Reshaping a nanobody against a GNAT acetyltransferase

The target is a GNAT family acetyltransferase from Halobacteriales. The site spans helices, strands and loops, mixing hydrophobic side chains with charged ones and exposed backbone.

Target sequence: MTTVRSATPGEYPAVRSILNAAMLTVPSGLLARGSVLVACDDDRILGGLVLVGDSIEAVAVRPGRRGQGLGTALIERAAARRPRLRAGFDPSVRPFYDSLGFDITCDDGRCEGVLDAG

Starting nanobody: EVQLVESGGGLVQPGGSLTLSCAASGFTVSDYIMAWYRQAPGKKRELVAAILSDGNTYYMDSVKGRFTISRDNAKNSVYLQMNSLRAEDTAVYYCARVDSLMGNNFSWGQGTLVTVSS

All structures and binding changes here come from computer prediction, not measurement. Numbering runs sequentially along each chain, not by an antibody scheme. Each mutant is compared with the working design, the best so far.

We begin in CDR3 with F106K, replacing a phenylalanine that rests against target Ser92. The swap is predicted to be helpful and enters the working design. Lys106 forms a salt bridge with target Asp90, suggesting that this polar patch suits a positive charge better than an aromatic ring.

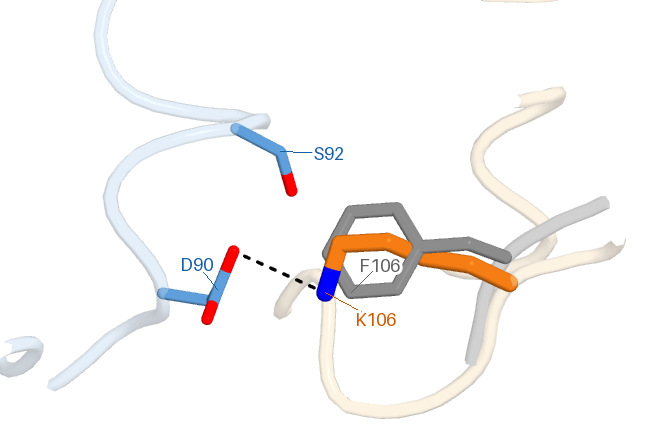
F106K near target Asp90 and Ser92, with the old side chain gray, the new one orange and target residues blue. Dashes in these pictures mark polar contacts in a single prediction; the text follows the consensus of the predictions, so the two can differ.

Next door, N105G removes a side chain that lies against target Met23. The predicted effect is harmful, so Asn105 stays. Glycine hardly reaches Met23, and although contacts appear with target Ala22 and Arg66, others with target Arg65 and Gln68 vanish. The losses may outweigh the gains.

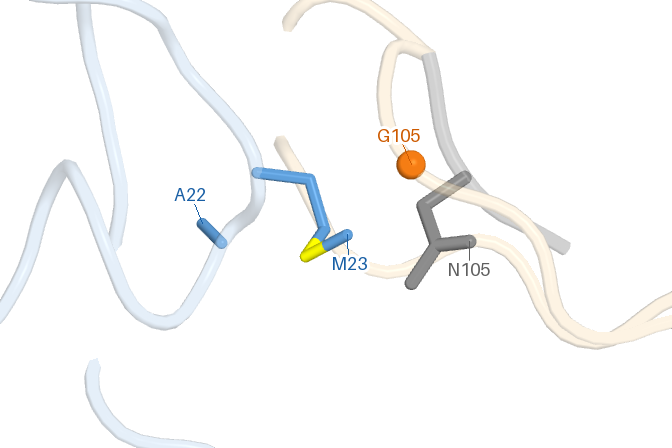
N105G beside target Ala22 and Met23.

In CDR2, Y58M replaces a ring that leans on target Arg94 and Pro95. This is predicted to be harmful and is dropped. Methionine touches both residues too, and only binder Asp31's contact with target Arg65 is lost, so the contacts explain little.

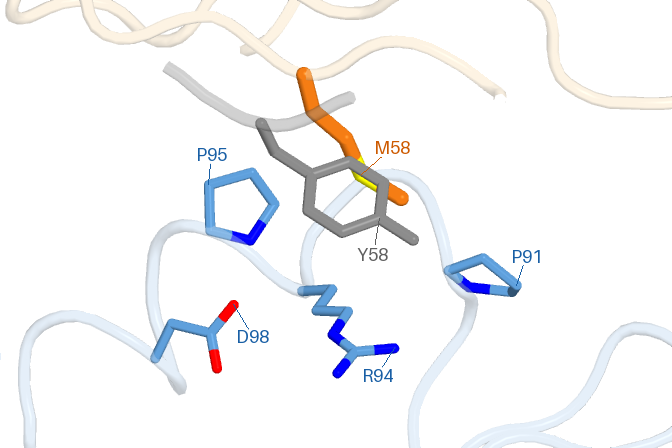
Y58M with target Pro91, Arg94, Pro95 and Asp98.

Y58K puts a positive charge in place of the same ring. The prediction is strongly harmful, and Tyr58 remains. Lysine keeps target Pro95 but loses Arg94, perhaps through charge repulsion, and binder Asp31 again leaves target Arg65.

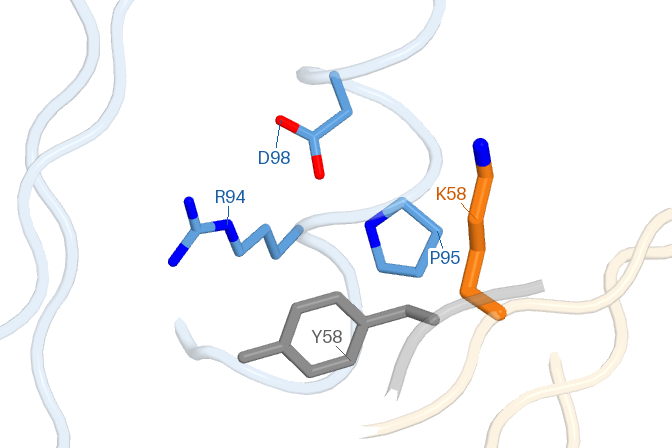
Y58K with target Arg94, Pro95 and Asp98.

S100N/M102L changes two CDR3 residues. Ser100 only grazes target Ala22 and Val93, while Met102 touches target Leu24, Ala58 and Val59 and shares a backbone hydrogen bond with target Asp90. Predicted to be helpful, the pair is carried forward. Asn100 hydrogen-bonds to the target's Ala22 backbone and contacts Ala22 and Leu24, while Leu102 keeps target Val59 and the Asp90 bond. The new bond may offset losses elsewhere, including binder Ser53's bond to target Gln68, but neither swap can be credited alone.

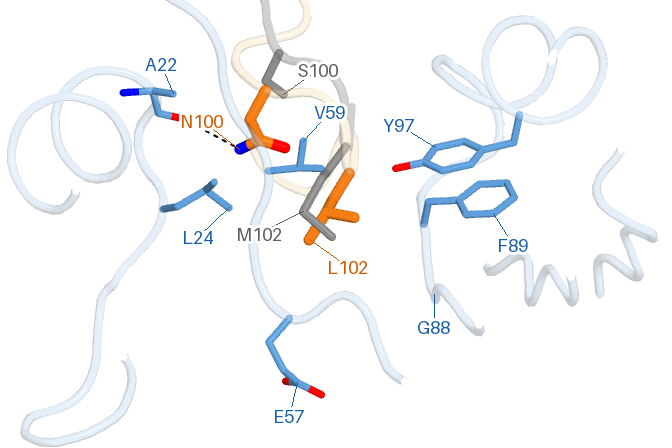
S100N/M102L among target residues including Ala22, Leu24 and Val59.

L102R exchanges the leucine on target Val59 for a long, charged side chain. It is predicted to be harmful, so leucine stays. Arginine adds hydrogen bonds to the target backbone at Glu57 and Gly88, but comes close to target Arg110. Repulsion and the cost of stripping water from a charge probably exceed what those bonds repay.

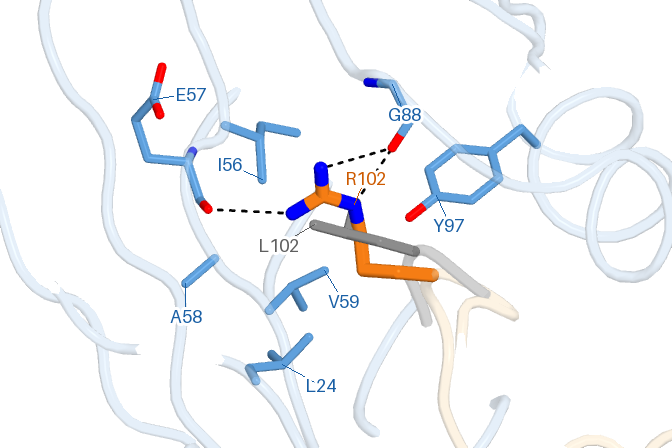
L102R near target Leu24, Glu57, Val59 and Gly88.

Y58N returns to the tyrosine over target Arg94 and Pro95. The mutant is predicted to be helpful and becomes the working design. Asn58 still touches target Pro95 and hydrogen-bonds to the backbone of target Pro91. A short amide seems to fit a polar partner that tyrosine, methionine and lysine leave unused.

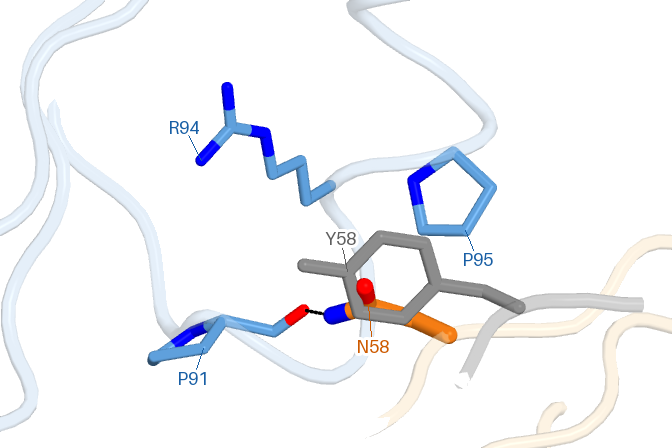
Y58N with target Pro91, Arg94 and Pro95.

N105M places a longer, hydrophobic residue where asparagine meets target Met23. It comes out as harmful in the prediction and is discarded. Methionine spreads across target Ala22, Met23 and Leu24, but binder Asp99 loses Met23 and binder Asn100 loses Leu24. It may simply be displacing its neighbors.

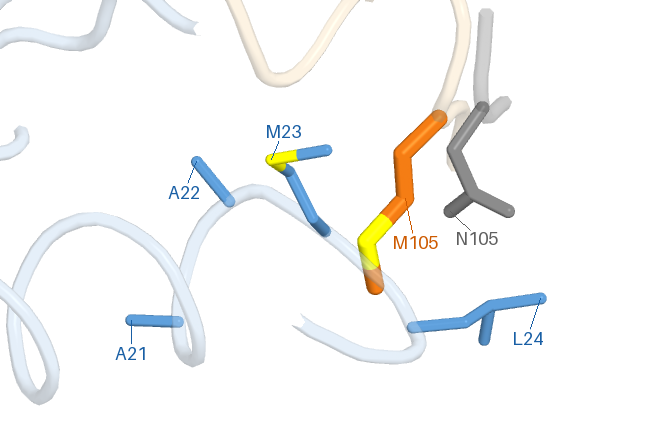
N105M alongside target Ala21 through Leu24.

N104S shortens a CDR3 residue that just brushes target Met23 and Leu24. The predicted result is harmless but no gain, so Asn104 is retained. Serine only skims target Leu24, consistent with a position that contributes little.

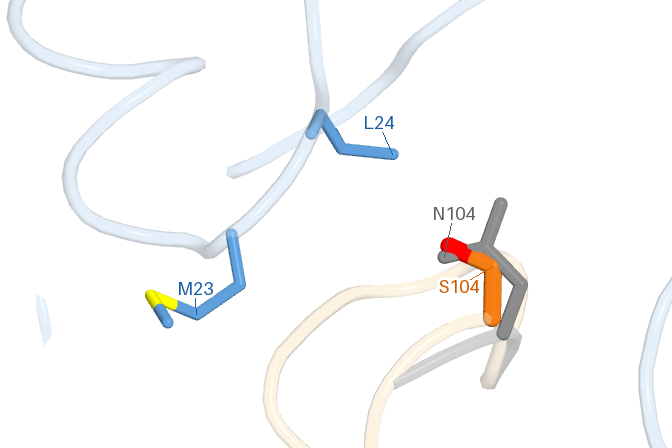
N104S near target Met23 and Leu24.

N105G now comes up again, removing the same contact with target Met23 from a design that has since acquired S100N/M102L and Y58N. Here it is predicted to be helpful, and it is kept. Glycine still scarcely touches Met23, but binder Asp99 reaches target Ala22, as before, and binder Leu101 now gains a backbone hydrogen bond with target Val59. The earlier losses do not recur. Glycine may let the altered loop settle closer, so a swap's value can depend on its background.

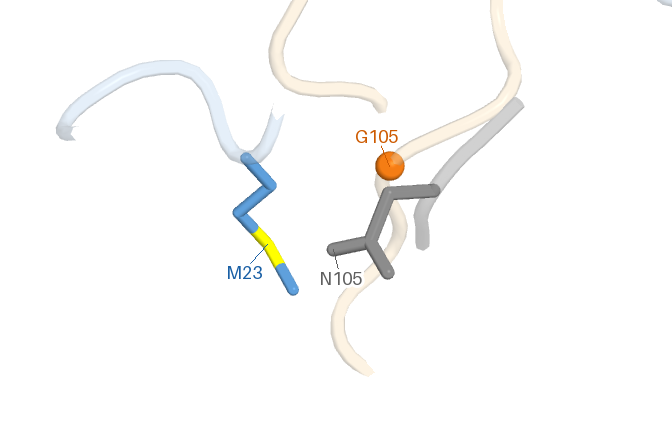
N105G beside target Met23.

L52V/N58I alters CDR2, where Leu52 lies on target Pro95 and Phe96, and Asn58 bonds to target Pro91 and touches Pro95. The pair is predicted to be very harmful and is rejected. Val52 reaches only target Pro95, while Ile58 trades both asparagine contacts for target Arg94. Shorter reach, the missing hydrogen bond or both could be responsible.

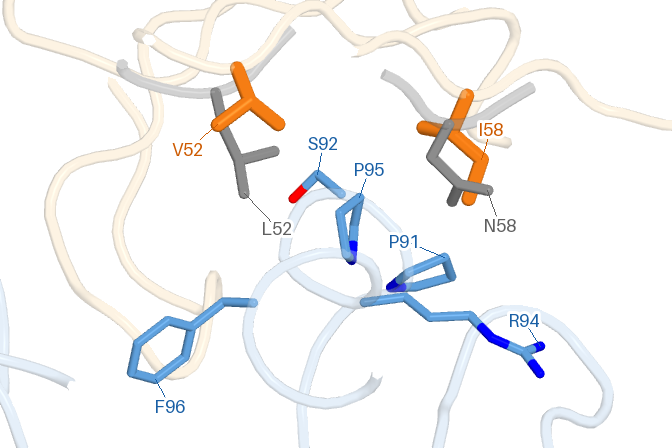
L52V/N58I facing target Pro91, Arg94, Pro95 and Phe96.

S53Q lengthens a CDR2 serine that by now has no consistent target partner. The swap is predicted to be neutral and is not adopted. Gln53 and its binder neighbors Leu52 and Asp54 all engage target Gln68, so added contacts alone do not account for the outcome.

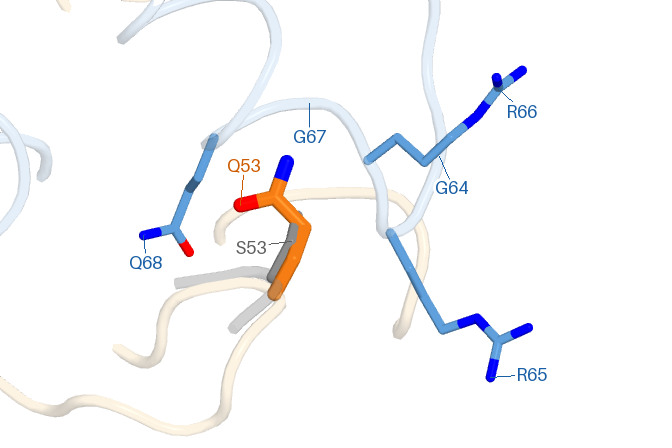
S53Q near target Gly64 through Gln68.

N100D puts an acid in place of the amide that bonds to target Ala22 and touches Leu24. In the prediction it is harmless, with no real change, and Asn100 stays. Aspartate loses the bond, while binder Leu102 gains target Ala58 and Phe89. These changes may cancel, or the bond may matter only modestly.

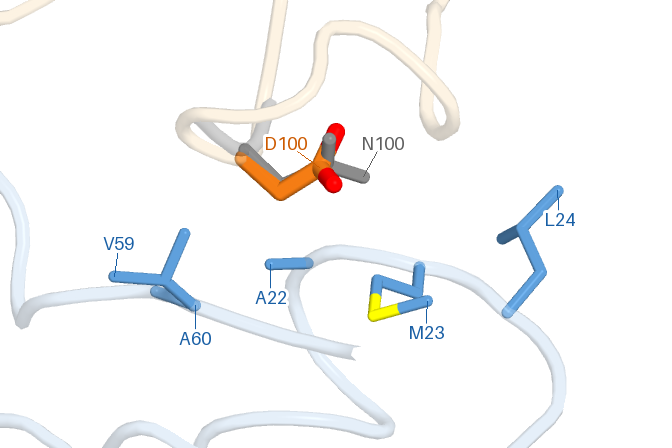
N100D with target Ala22, Leu24, Val59 and Ala60.

G105Y installs a large ring where glycine makes only glancing contact with target Met23. A strongly harmful effect is predicted, so glycine remains. Tyrosine rests on Met23, but binder Asp99 loses target Ala22. As with methionine, bulk here appears to disturb the rest of the loop.

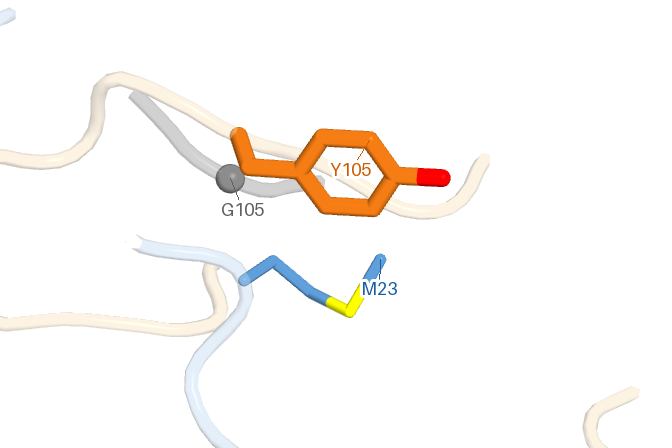
G105Y beside target Met23.

I33E/D99W changes CDR1's Ile33, which touches target Val93, and CDR3's Asp99, which touches target Ala22 and Met23. This mutant is predicted to be very harmful and is set aside. Glu33 forms a salt bridge with target Arg66, Trp99 keeps only target Ala22, and the whole nanobody shifts on the target. Either lost hydrophobic contact or added bulk might unseat it.

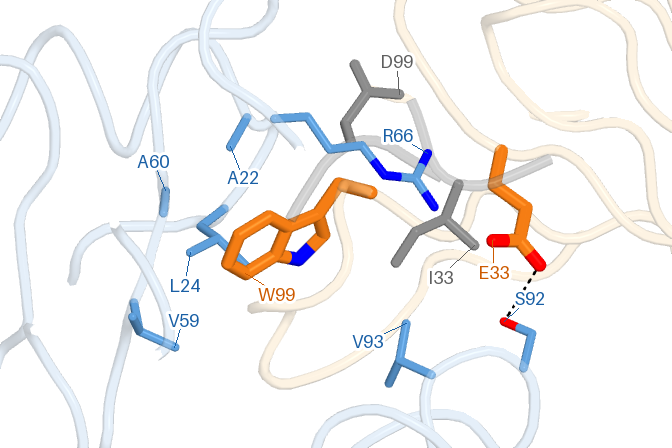
I33E/D99W among target residues including Ala22, Arg66 and Val93.

L52E brings a charge to the leucine position over target Pro95 and Phe96. It is predicted to be harmful, and Leu52 stays. Glutamate keeps Pro95 and hydrogen-bonds to the Phe96 backbone, but no longer nestles against that residue. Hydrophobic contact is probably worth more here.

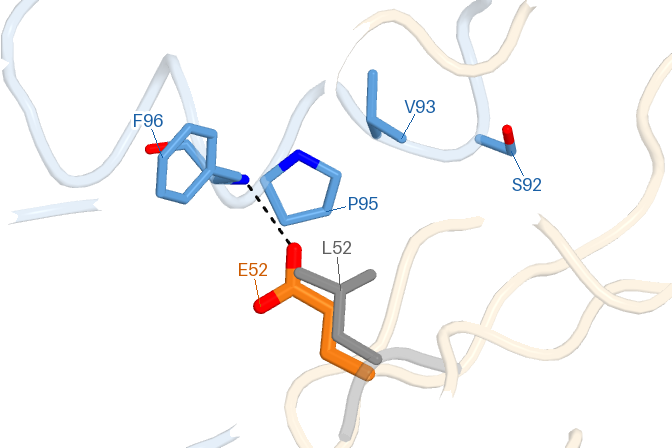
L52E with target Ser92, Val93, Pro95 and Phe96.

The best design overall is Y58N/S100N/M102L/N105G/F106K. It is predicted to bind far better than the starting nanobody, with a confidently modelled interface.

Final sequence: EVQLVESGGGLVQPGGSLTLSCAASGFTVSDYIMAWYRQAPGKKRELVAAILSDGNTNYMDSVKGRFTISRDNAKNSVYLQMNSLRAEDTAVYYCARVDNLLGNGKSWGQGTLVTVSS

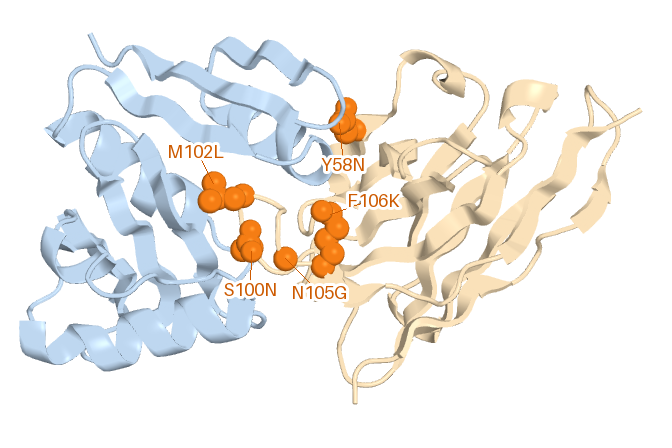
The final complex, with the target pale blue, the binder pale orange and side chains that differ from the start as orange spheres.

The predictions favor a binder with a hydrophobic center and well-placed polar groups around it. Binder Leu101 and Leu102 cover target Val59 while their backbones bond to target Val59, Tyr97 and Asp90. Binder Leu52 and Ile33 supply nonpolar contact along the target helix bearing Val93, Pro95 and Phe96. Around them, the favored choices are lysine at 106 for target Asp90, asparagine at 58 for the target's Pro91 backbone, asparagine or aspartate at 100 and, once the other swaps are present, glycine at 105. Binder positions 53 and 104 tolerate the polar swaps tried.

The predictions disfavor positive charge at binder positions 58 and 102, both near target arginines, as well as methionine at 58, an acid at 52 and bulk at 105. An extra hydrogen bond or salt bridge is not expected to help if it costs hydrophobic contact or unseats the binder.